# Antibody Fv variants against an XRE family transcriptional regulator from Eubacteriales

Target sequence: MTEEEKRFHEKVAGRLFEMRDAAGMTQEKLAEKAGVQSNSIHRYEVADRKIGLYTAVKVADALNTTVERLIPEEYIHKTEKTDIEREAEDVFHQLSPEEQKMLLRQMKGLLAVPA

Starting Fv, heavy (H:) and light (L:) chains each numbered sequentially: VH: DVQLQESGPSLVKPSQTLSLTCSVTGDSITFVLWSWIRKFPGNRLEYMGYVSQEGSVFYNPSLKSRISITRDTSKNQYYLDLNSVTTEDTATYYCANFLLLYWGQGTLVTVSA VL: DIVLTQSPATLSVTPGNSVSLSCRASQSNNGLPHWYQQKSHESPRLLIKADDTLMSGIPSRFSGSGSGTDFTLSINSVETEDFGMYFCQQLHDRWFTFGGGTKLEIK

Predicted complex (target, then binder):
């Protein structure tokens, strides 16, 4: 396991702790609500066990939040769109559903492989 | 590598505020919780509190009326203010990350007249 | 609150002998203690995470064990560089708690 991956899980541990504390839950209560073993929350919060995606979803649900909130902010990207991409979205949203369907068909036609 | 360094005065008079700075390099303080710990002359360690990634704080109840932990994300520094100190606050003060894996070198602060 | 009680407060040992350091929690929790070493004029150093994970660079003569409320740090064949303070530590609920420490010194 790389040093970067170790630090990633250390940061997830801190976020999990902070969110559980904000929700007013003990580690035991969160484990029960998320359907995980009684010591699992503790092991995640001291970065002794890597939290898997399925478990992260169950834990986030138990905390009434999203998996994204468990991920360190430095790993969260908002998709950066070019100016043309942004303009295309604006135009697309101004079209009727029928016009949107027609435009999408035209765009797919540009991707067609010659026969 | 993550590195932490405490800075501040080594001598503070009773009733004044003890103010320390922790400078963090190798990571951003906005992504995890950051802690203050102190070690008394008898080698007893006391966890003082933390500031979270979102700027919220938690303080040891024994200190909560006197302690303030703040941060400046633009300088990648966080701070300890301990008000109304007495000689019983003489200790070596450490900054550390949430999991207490990365510690500063510690700074001895003596409270005396 | 969980109180961590370490014993003995001081342990004198001749290098080459083995020792065990005790940490007792006032109540059981789902967590296992971390063990720290602090030598004179140094910051604490994590030896063992969650009582069974030896940190990188720590000699294999160090090991942790225990369950429930009773935990032990074992050092097989103590070396002169091992003398110093040892602390157990747990995270519970909202903050970390440290034991009072055991001083390991030369006999």
């Amino acid at each position: 396991m790389t040093e970067e991956e170790k630090r990633f899980h250390e940061k997830v541990a801190g976020r999990l702790f902070e969110m559980r504390d904000a929700a007013g839950m003990t580690q035991e209560k969160l484990a029960e609500k998320a359907g995980v073993q009684s010591n699992s929350i503790h092991r995640y919060e001291v970065a002794d066990r890597k939290i898997g995606l399925y478990t992260a979803v169950k834990v986030a649900d138990a905390l009434n939040t999203t998996v994204e909130r468990l991920i360190p902010e430095e790993y969260i990207h908002k998709t950066e769109k070019t100016d043309i991409e942004r303009e295309a979205e604006d135009v697309f949203h101004q079209l009727s559903p029928e016009e949107q369907k027609m435009l999408l068909r035209q765009m797919k036609g540009l991707l067609a492989v010659p026969a | 590598d993550v590195q932490l360094q405490e800075s501040g005065p080594s001598l503070v008079k009773p009733s004044q505020t003890l103010s320390l700075t922790c400078s963090v390099t190798g990571d951003s303080i906005t992504f995890v919780l950051w802690s203050w710990i102190r070690k008394f002359p008898g080698n007893r360690l006391e966890y003082m509190g933390y500031v979270s990634q979102e700027g919220s704080v938690f303080y040891n109840p024994s200190l909560k009326s006197r302690i303030s932990i703040t941060r400046d994300t633009s300088k990648n520094q966080y701070y300890l203010d301990l008000n109304s100190v007495t000689t019983e606050d003489t200790a070596t003060y450490y900054c550390a990350n949430f999991l207490l894996l990365y510690w500063g070198q510690g700074t001895l602060v003596t409270v005396s007249a | 609150d969980i109180v961590l009680t370490q014993s003995p407060a001081t342990l004198s040992v001749t290098p080459g002998n083995s020792v065990s350091l005790s940490c007792r929690a006032s109540q059981s929790n789902n967590g296992l203690p971390h063990w720290y070493q602090q030598k004179s004029h140094e910051s604490p150093r994590l030896l063992i995470k969650a009582d069974d994970t030896l940190m990188s660079g720590i000699p294999s003569r160090f090991s942790g064990s225990g369950s429930g409320t009773d935990f032990t740090l074992s050092i097989n064949s103590v070396e002169t560089e091992d003398f110093g303070m040892y602390f157990c530590q747990q995270l519970h609920d909202r903050w970390f708690t440290f034991g009072g420490g055991t001083k390991l010194e030369i006999k």

All structures and binding outcomes here are computed predictions, not laboratory measurements.

## The light chain and CDR-H3

Relative to the starting design, replacing L:Asn30 with Asp left the predicted association about the same. The CDR-L1 asparagine had packed against target Asn39, and the aspartate touched both Asn39 and Ser38. The added charge found no salt-bridge partner, and the start remained the working design.

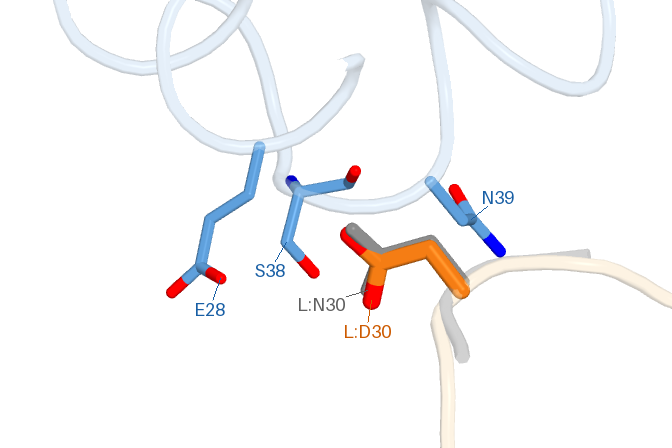
L:Asn30 to Asp near target Glu28, Ser38 and Asn39, with the old side chain gray, the new one orange and target residues blue. These views use one predicted model apiece and draw its polar contacts as dashes; the discussion ignores those that don't recur across predictions.

Together, H:Leu101 to Ser and L:Leu91 to Glu made the modelled interaction neither clearly stronger nor weaker. The leucines, in CDR-H3 and CDR-L3, had packed against target Glu10 and Phe17 respectively, whereas their polar replacements only grazed the target. Neither leucine seemed essential, and the pair was set aside.

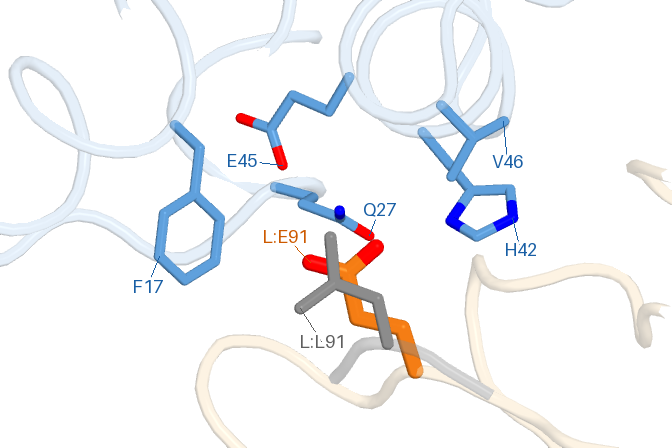
L:Leu91 to Glu near target Phe17, Gln27, His42, Glu45 and Val46.

Replacing L:Lys49 with Asp weakened the predicted association. This framework lysine had hydrogen-bonded to the backbone of target Ala47 and packed against Asp48. The variant could not be placed reliably, but aspartate cannot donate that bond and would probably be repelled by Asp48.

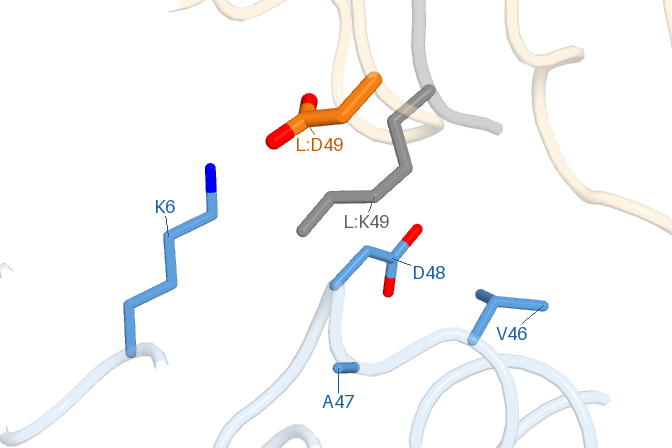
L:Lys49 to Asp near target Lys6, Val46, Ala47 and Asp48.

Combining L:Lys49 to Val with L:Asp93 to Glu also made the expected interaction weaker, with no dependable bound structure. Valine lacks the lysine's reach and donor group, while the longer glutamate may have disturbed the CDR-L3 backbone bond to target Arg20. Their effects could not be separated, and neither was kept.

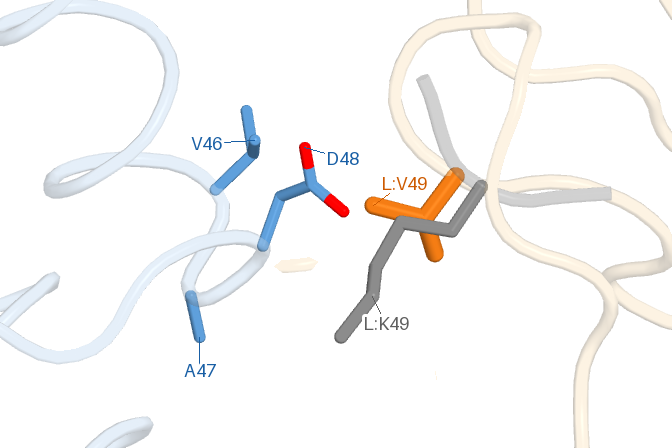
L:Lys49 to Val near target Val46, Ala47 and Asp48.

H:Leu99 to Tyr did not appreciably alter the computed association. The tyrosine preserved this CDR-H3 position's packing against target Glu10, Ala13 and Val46 and added hydrogen bonds to the backbone of Glu10 and Gly14. Neighbouring H:Phe98 and H:Leu101 lost packing, which may have offset the gain. Leucine stayed.

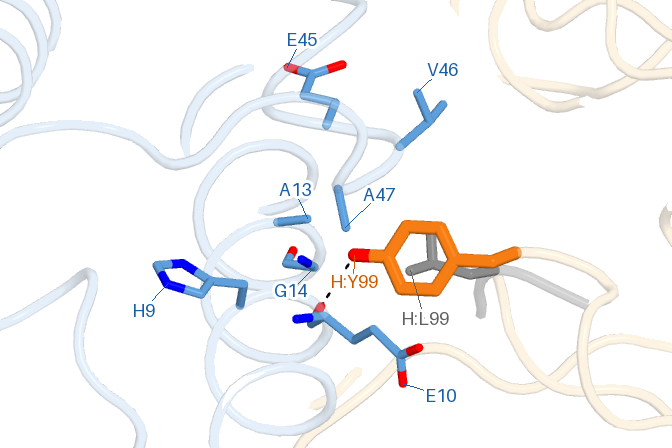
H:Leu99 to Tyr near target Glu10, Ala13, Gly14 and Val46.

L:Leu91 to Thr made the predicted interaction stronger and entered the working design. Threonine gave up the packing against target Phe17 and only brushed Gln27 and His42, but L:Leu32 now packed against His42. A smaller, uncharged side chain may have let the light chain settle better, a benefit not seen in the earlier pair containing glutamate.

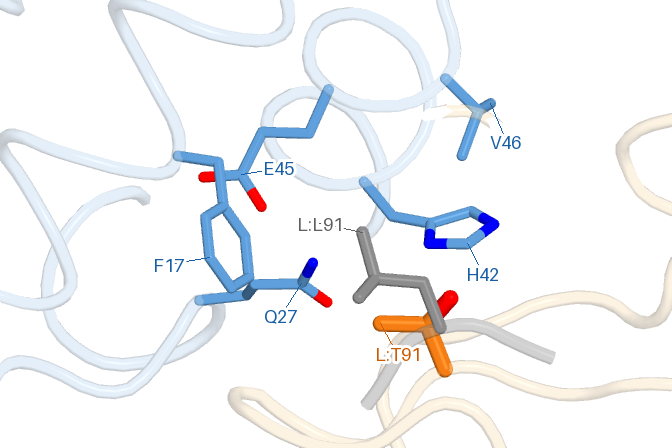
L:Leu91 to Thr near target Phe17, Gln27 and His42.

## CDR-H1 and the base of CDR-H3

Relative to the new working design, H:Asp27 to Trp greatly weakened the modelled association, leaving no trustworthy pose. The CDR-H1 aspartate had formed a salt bridge with target Lys11, despite lying near acidic Glu74. A bulky neutral ring cannot supply that pairing, so the aspartate's charge or compactness probably mattered.

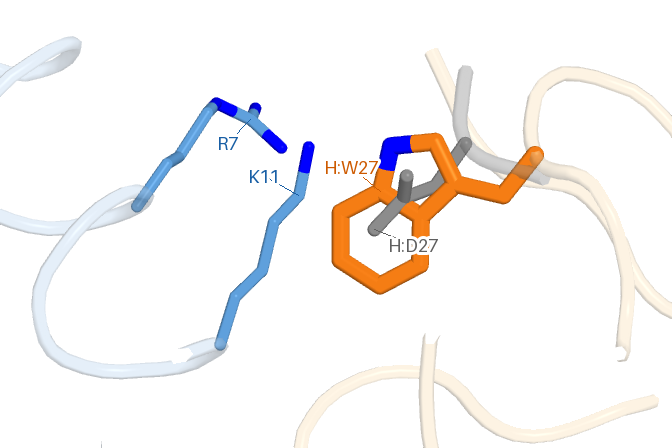
H:Asp27 to Trp near target Arg7 and Lys11.

Pairing H:Tyr102 to Lys with L:Asp93 to Leu made the predicted interaction far weaker. The tyrosine had packed against and hydrogen-bonded to target Glu10. In the working design, the aspartate held target Arg20 through a salt bridge and a backbone bond, touched Thr26 and bonded to the Gln27 backbone. Leucine's side chain can make no polar bonds, but with two replacements and an uncertain pose, the cause remained open.

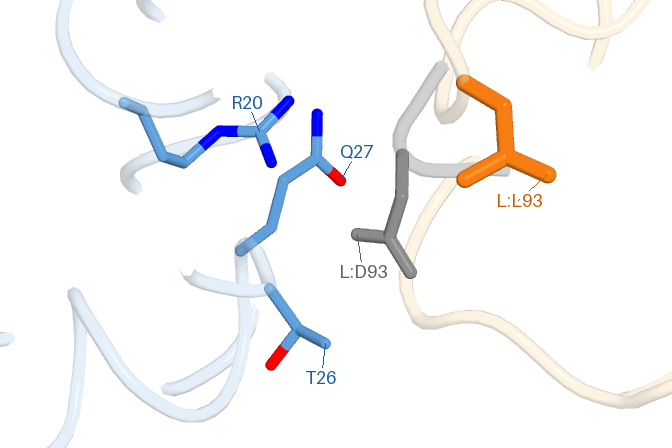
L:Asp93 to Leu near target Arg20, Thr26 and Gln27.

## CDR-L2 and CDR-L3

L:Asp52 to Glu left the expected association essentially unchanged and was not adopted. The CDR-L2 aspartate had hardly reached target Arg43, whereas the longer glutamate formed a salt bridge with it. Meanwhile H:Gln53 lost its hydrogen bond to target Arg15, perhaps cancelling the benefit.

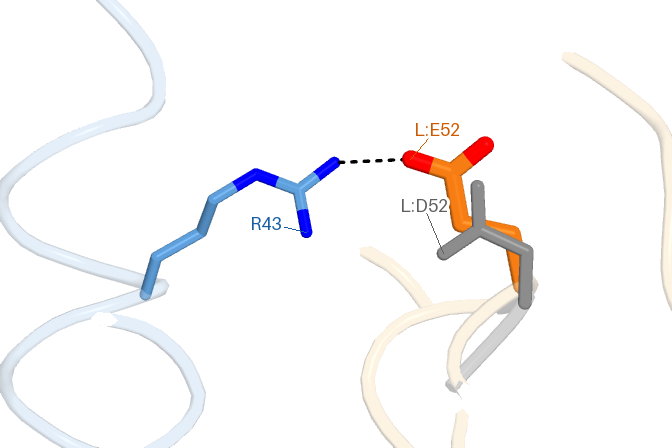
L:Asp52 to Glu near target Arg43.

L:Asp93 to Asn made the computed interaction about as strong as before. Asparagine lost the salt bridge to target Arg20 but retained the backbone bond to it and the contacts with Thr26 and Gln27, while L:His92 gained a hydrogen bond to target Glu28. Shape and hydrogen bonding thus appeared to matter more than charge. Aspartate was retained.

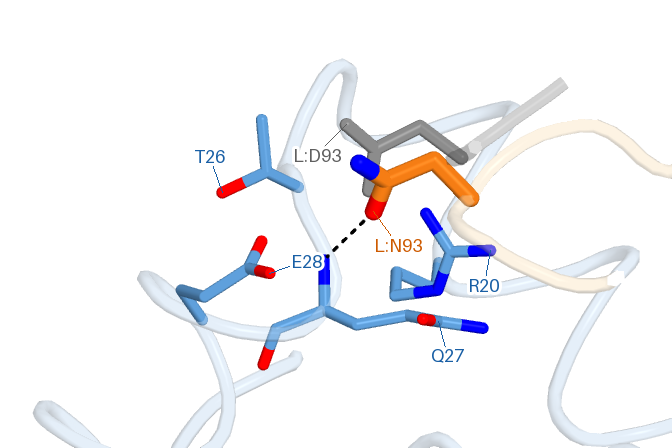
L:Asp93 to Asn near target Arg20, Thr26, Gln27 and Glu28.

## CDR-H2

H:Ser56 to Arg strengthened the predicted association and was carried forward. Serine had made no lasting contact, but arginine formed salt bridges with target Glu18 and Asp21 and packed against Asp21 and Ala22. Those acids lie about one helical turn apart, so one long basic side chain could engage both. This apparently outweighed the loss of H:Gln53's contacts with target Arg15.

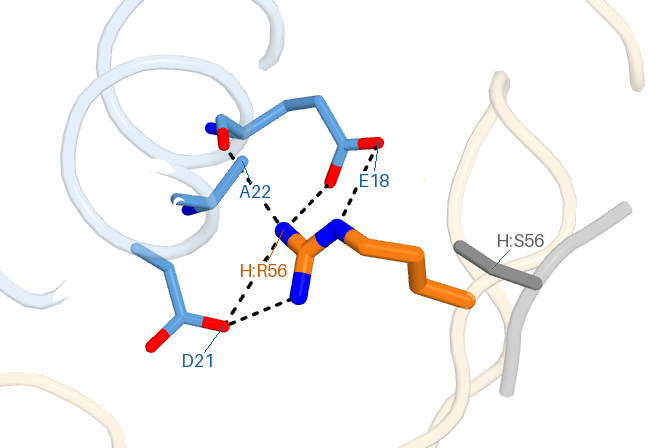
H:Ser56 to Arg near target Glu18, Asp21 and Ala22.

## The light-chain framework and CDR-L3

Against the updated working design, L:Lys49 to Ser made the modelled interaction much weaker, with no reliable placement. Serine is probably too short to reproduce the bond to the target Ala47 backbone or the packing against Asp48. All three variants lacking this lysine had fared worse, suggesting that its length and positive tip suited the loop.

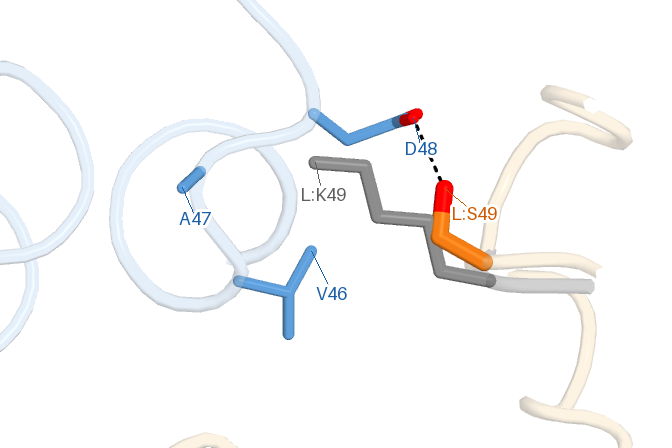
L:Lys49 to Ser near target Val46, Ala47 and Asp48.

L:Asp93 to Gly sharply weakened the predicted association. The contacts with target Arg20, Thr26 and Gln27 all disappeared, including the backbone bond. Since asparagine had been tolerated, the likely cause was the loss of a compact polar side chain, perhaps compounded by glycine's flexibility.

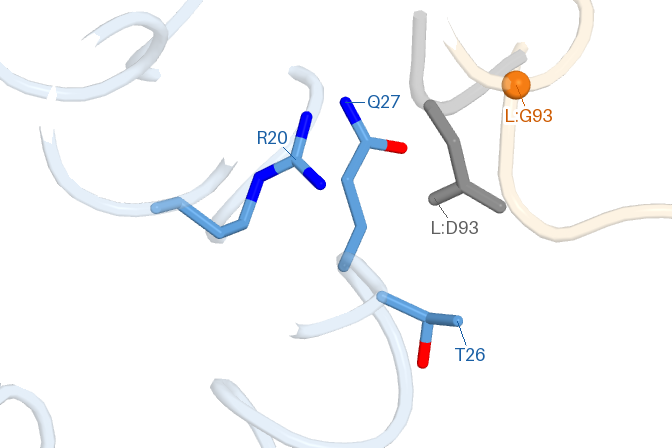
L:Asp93 to Gly near target Arg20, Thr26 and Gln27.

## Loops of both chains

Together, H:Tyr50 to Asn and L:Gly31 to Tyr made the expected interaction weaker and were dropped. The CDR-H2 tyrosine had packed against target Phe17 and hydrogen-bonded to Asp21, and asparagine did neither. In CDR-L1, where glycine had only skimmed target His42, the new ring packed against Asn39 and His42. However, L:Leu32 lost its backbone bond to His42, and H:Arg56 its salt bridge to target Glu18. Either replacement could have been responsible.

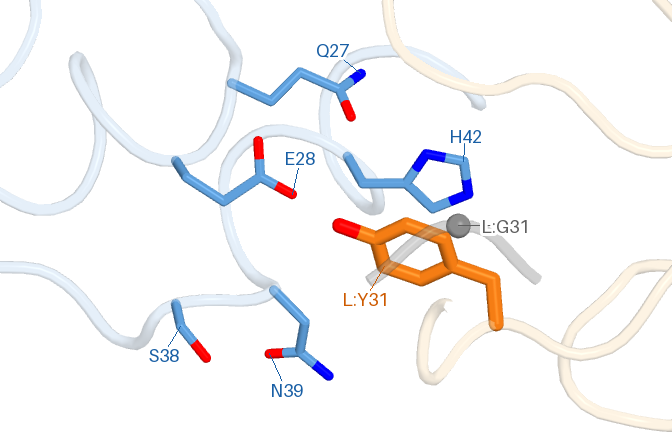
L:Gly31 to Tyr near target Asn39 and His42.

H:Leu101 to Asn with L:Asp51 to Thr strengthened the computed association, and both joined the working design. Asparagine exchanged packing against target Glu10 for a hydrogen bond, a natural match for a carboxylate. The CDR-L2 position made no steady contact before or after, although L:Lys49 gained a bond to the target Val46 backbone and L:Leu32 packed against Arg43. Removing an acid near target Asp48 may have helped, but neither replacement was tested alone.

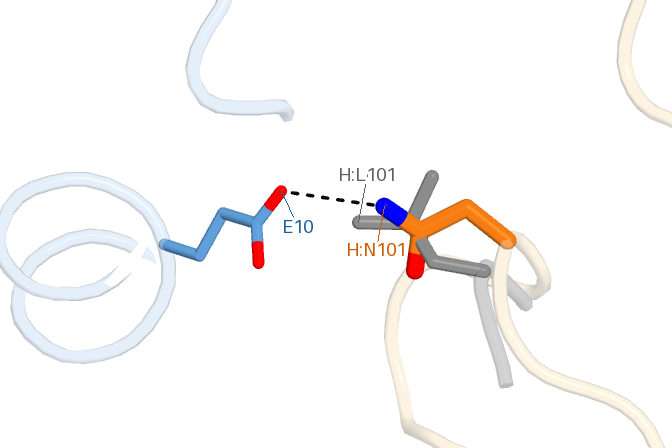
H:Leu101 to Asn near target Glu10.

H:Ser52 to Asn made the predicted interaction far weaker. Asparagine kept this CDR-H2 position's hydrogen bond to target Glu18 and added packing against it, while H:Gln53 lost its bond to the target Gly14 backbone and H:Glu54 its packing against Glu18. The larger side chain may have displaced the loop, though these contacts did not fully explain so large a drop. Serine stayed.

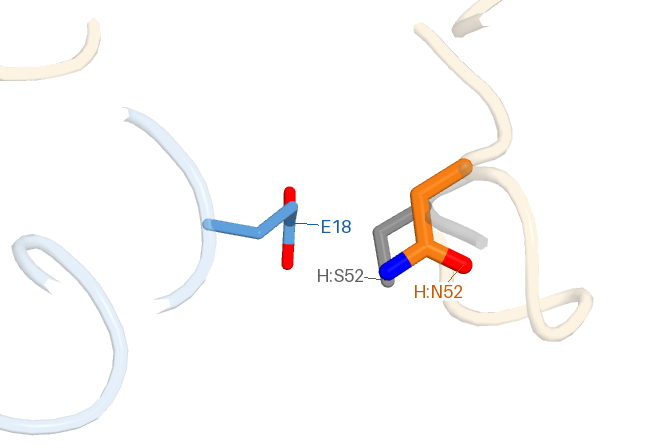
H:Ser52 to Asn near target Glu18.

## The whole interface

The best design carried L:Leu91 to Thr, H:Ser56 to Arg, H:Leu101 to Asn and L:Asp51 to Thr. It was predicted to bind far better than the start, with moderate confidence in the modelled interface.

Its sequences: VH: DVQLQESGPSLVKPSQTLSLTCSVTGDSITFVLWSWIRKFPGNRLEYMGYVSQEGRVFYNPSLKSRISITRDTSKNQYYLDLNSVTTEDTATYYCANFLLNYWGQGTLVTVSA VL: DIVLTQSPATLSVTPGNSVSLSCRASQSNNGLPHWYQQKSHESPRLLIKATDTLMSGIPSRFSGSGSGTDFTLSINSVETEDFGMYFCQQTHDRWFTFGGGTKLEIK

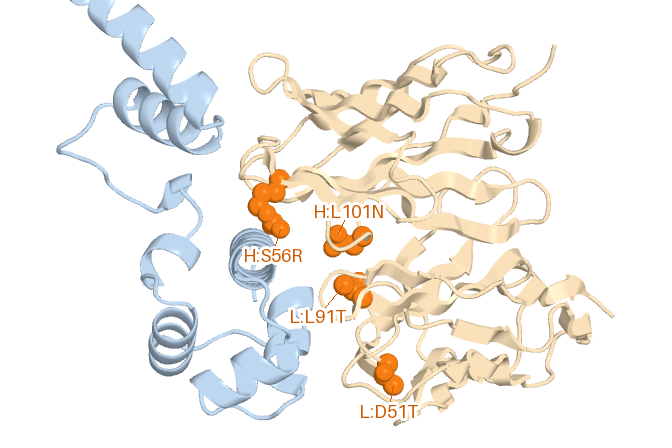
The whole complex, with the target pale blue, the binder pale orange and side chains that differ from the start as orange spheres.

The predictions favored a hydrophobic centre surrounded by well-fitted polar side chains. H:Leu33, H:Tyr50 and H:Phe98 covered target Phe17, while H:Leu99 and L:His34 met Val46. Around them, the target favored an acid at H:27 for Arg7 and Lys11, arginine at H:56 for Glu18 and Asp21, and a small hydroxyl side chain at H:52 for Glu18. On the light chain, it favored lysine at L:49 for the Val46–Asp48 stretch, aspartate or asparagine at L:93 for Arg20, Thr26 and Gln27, and threonine at L:91 near His42. Asparagine at H:101, facing target Glu10, was supported only in combination with threonine at L:51.

The predictions argued against shortening L:Lys49 or reversing its charge, putting a bulky neutral ring at H:27, stripping the side chain from L:93, or enlarging H:Ser52. New contacts often brought no predicted gain when existing ones were lost elsewhere.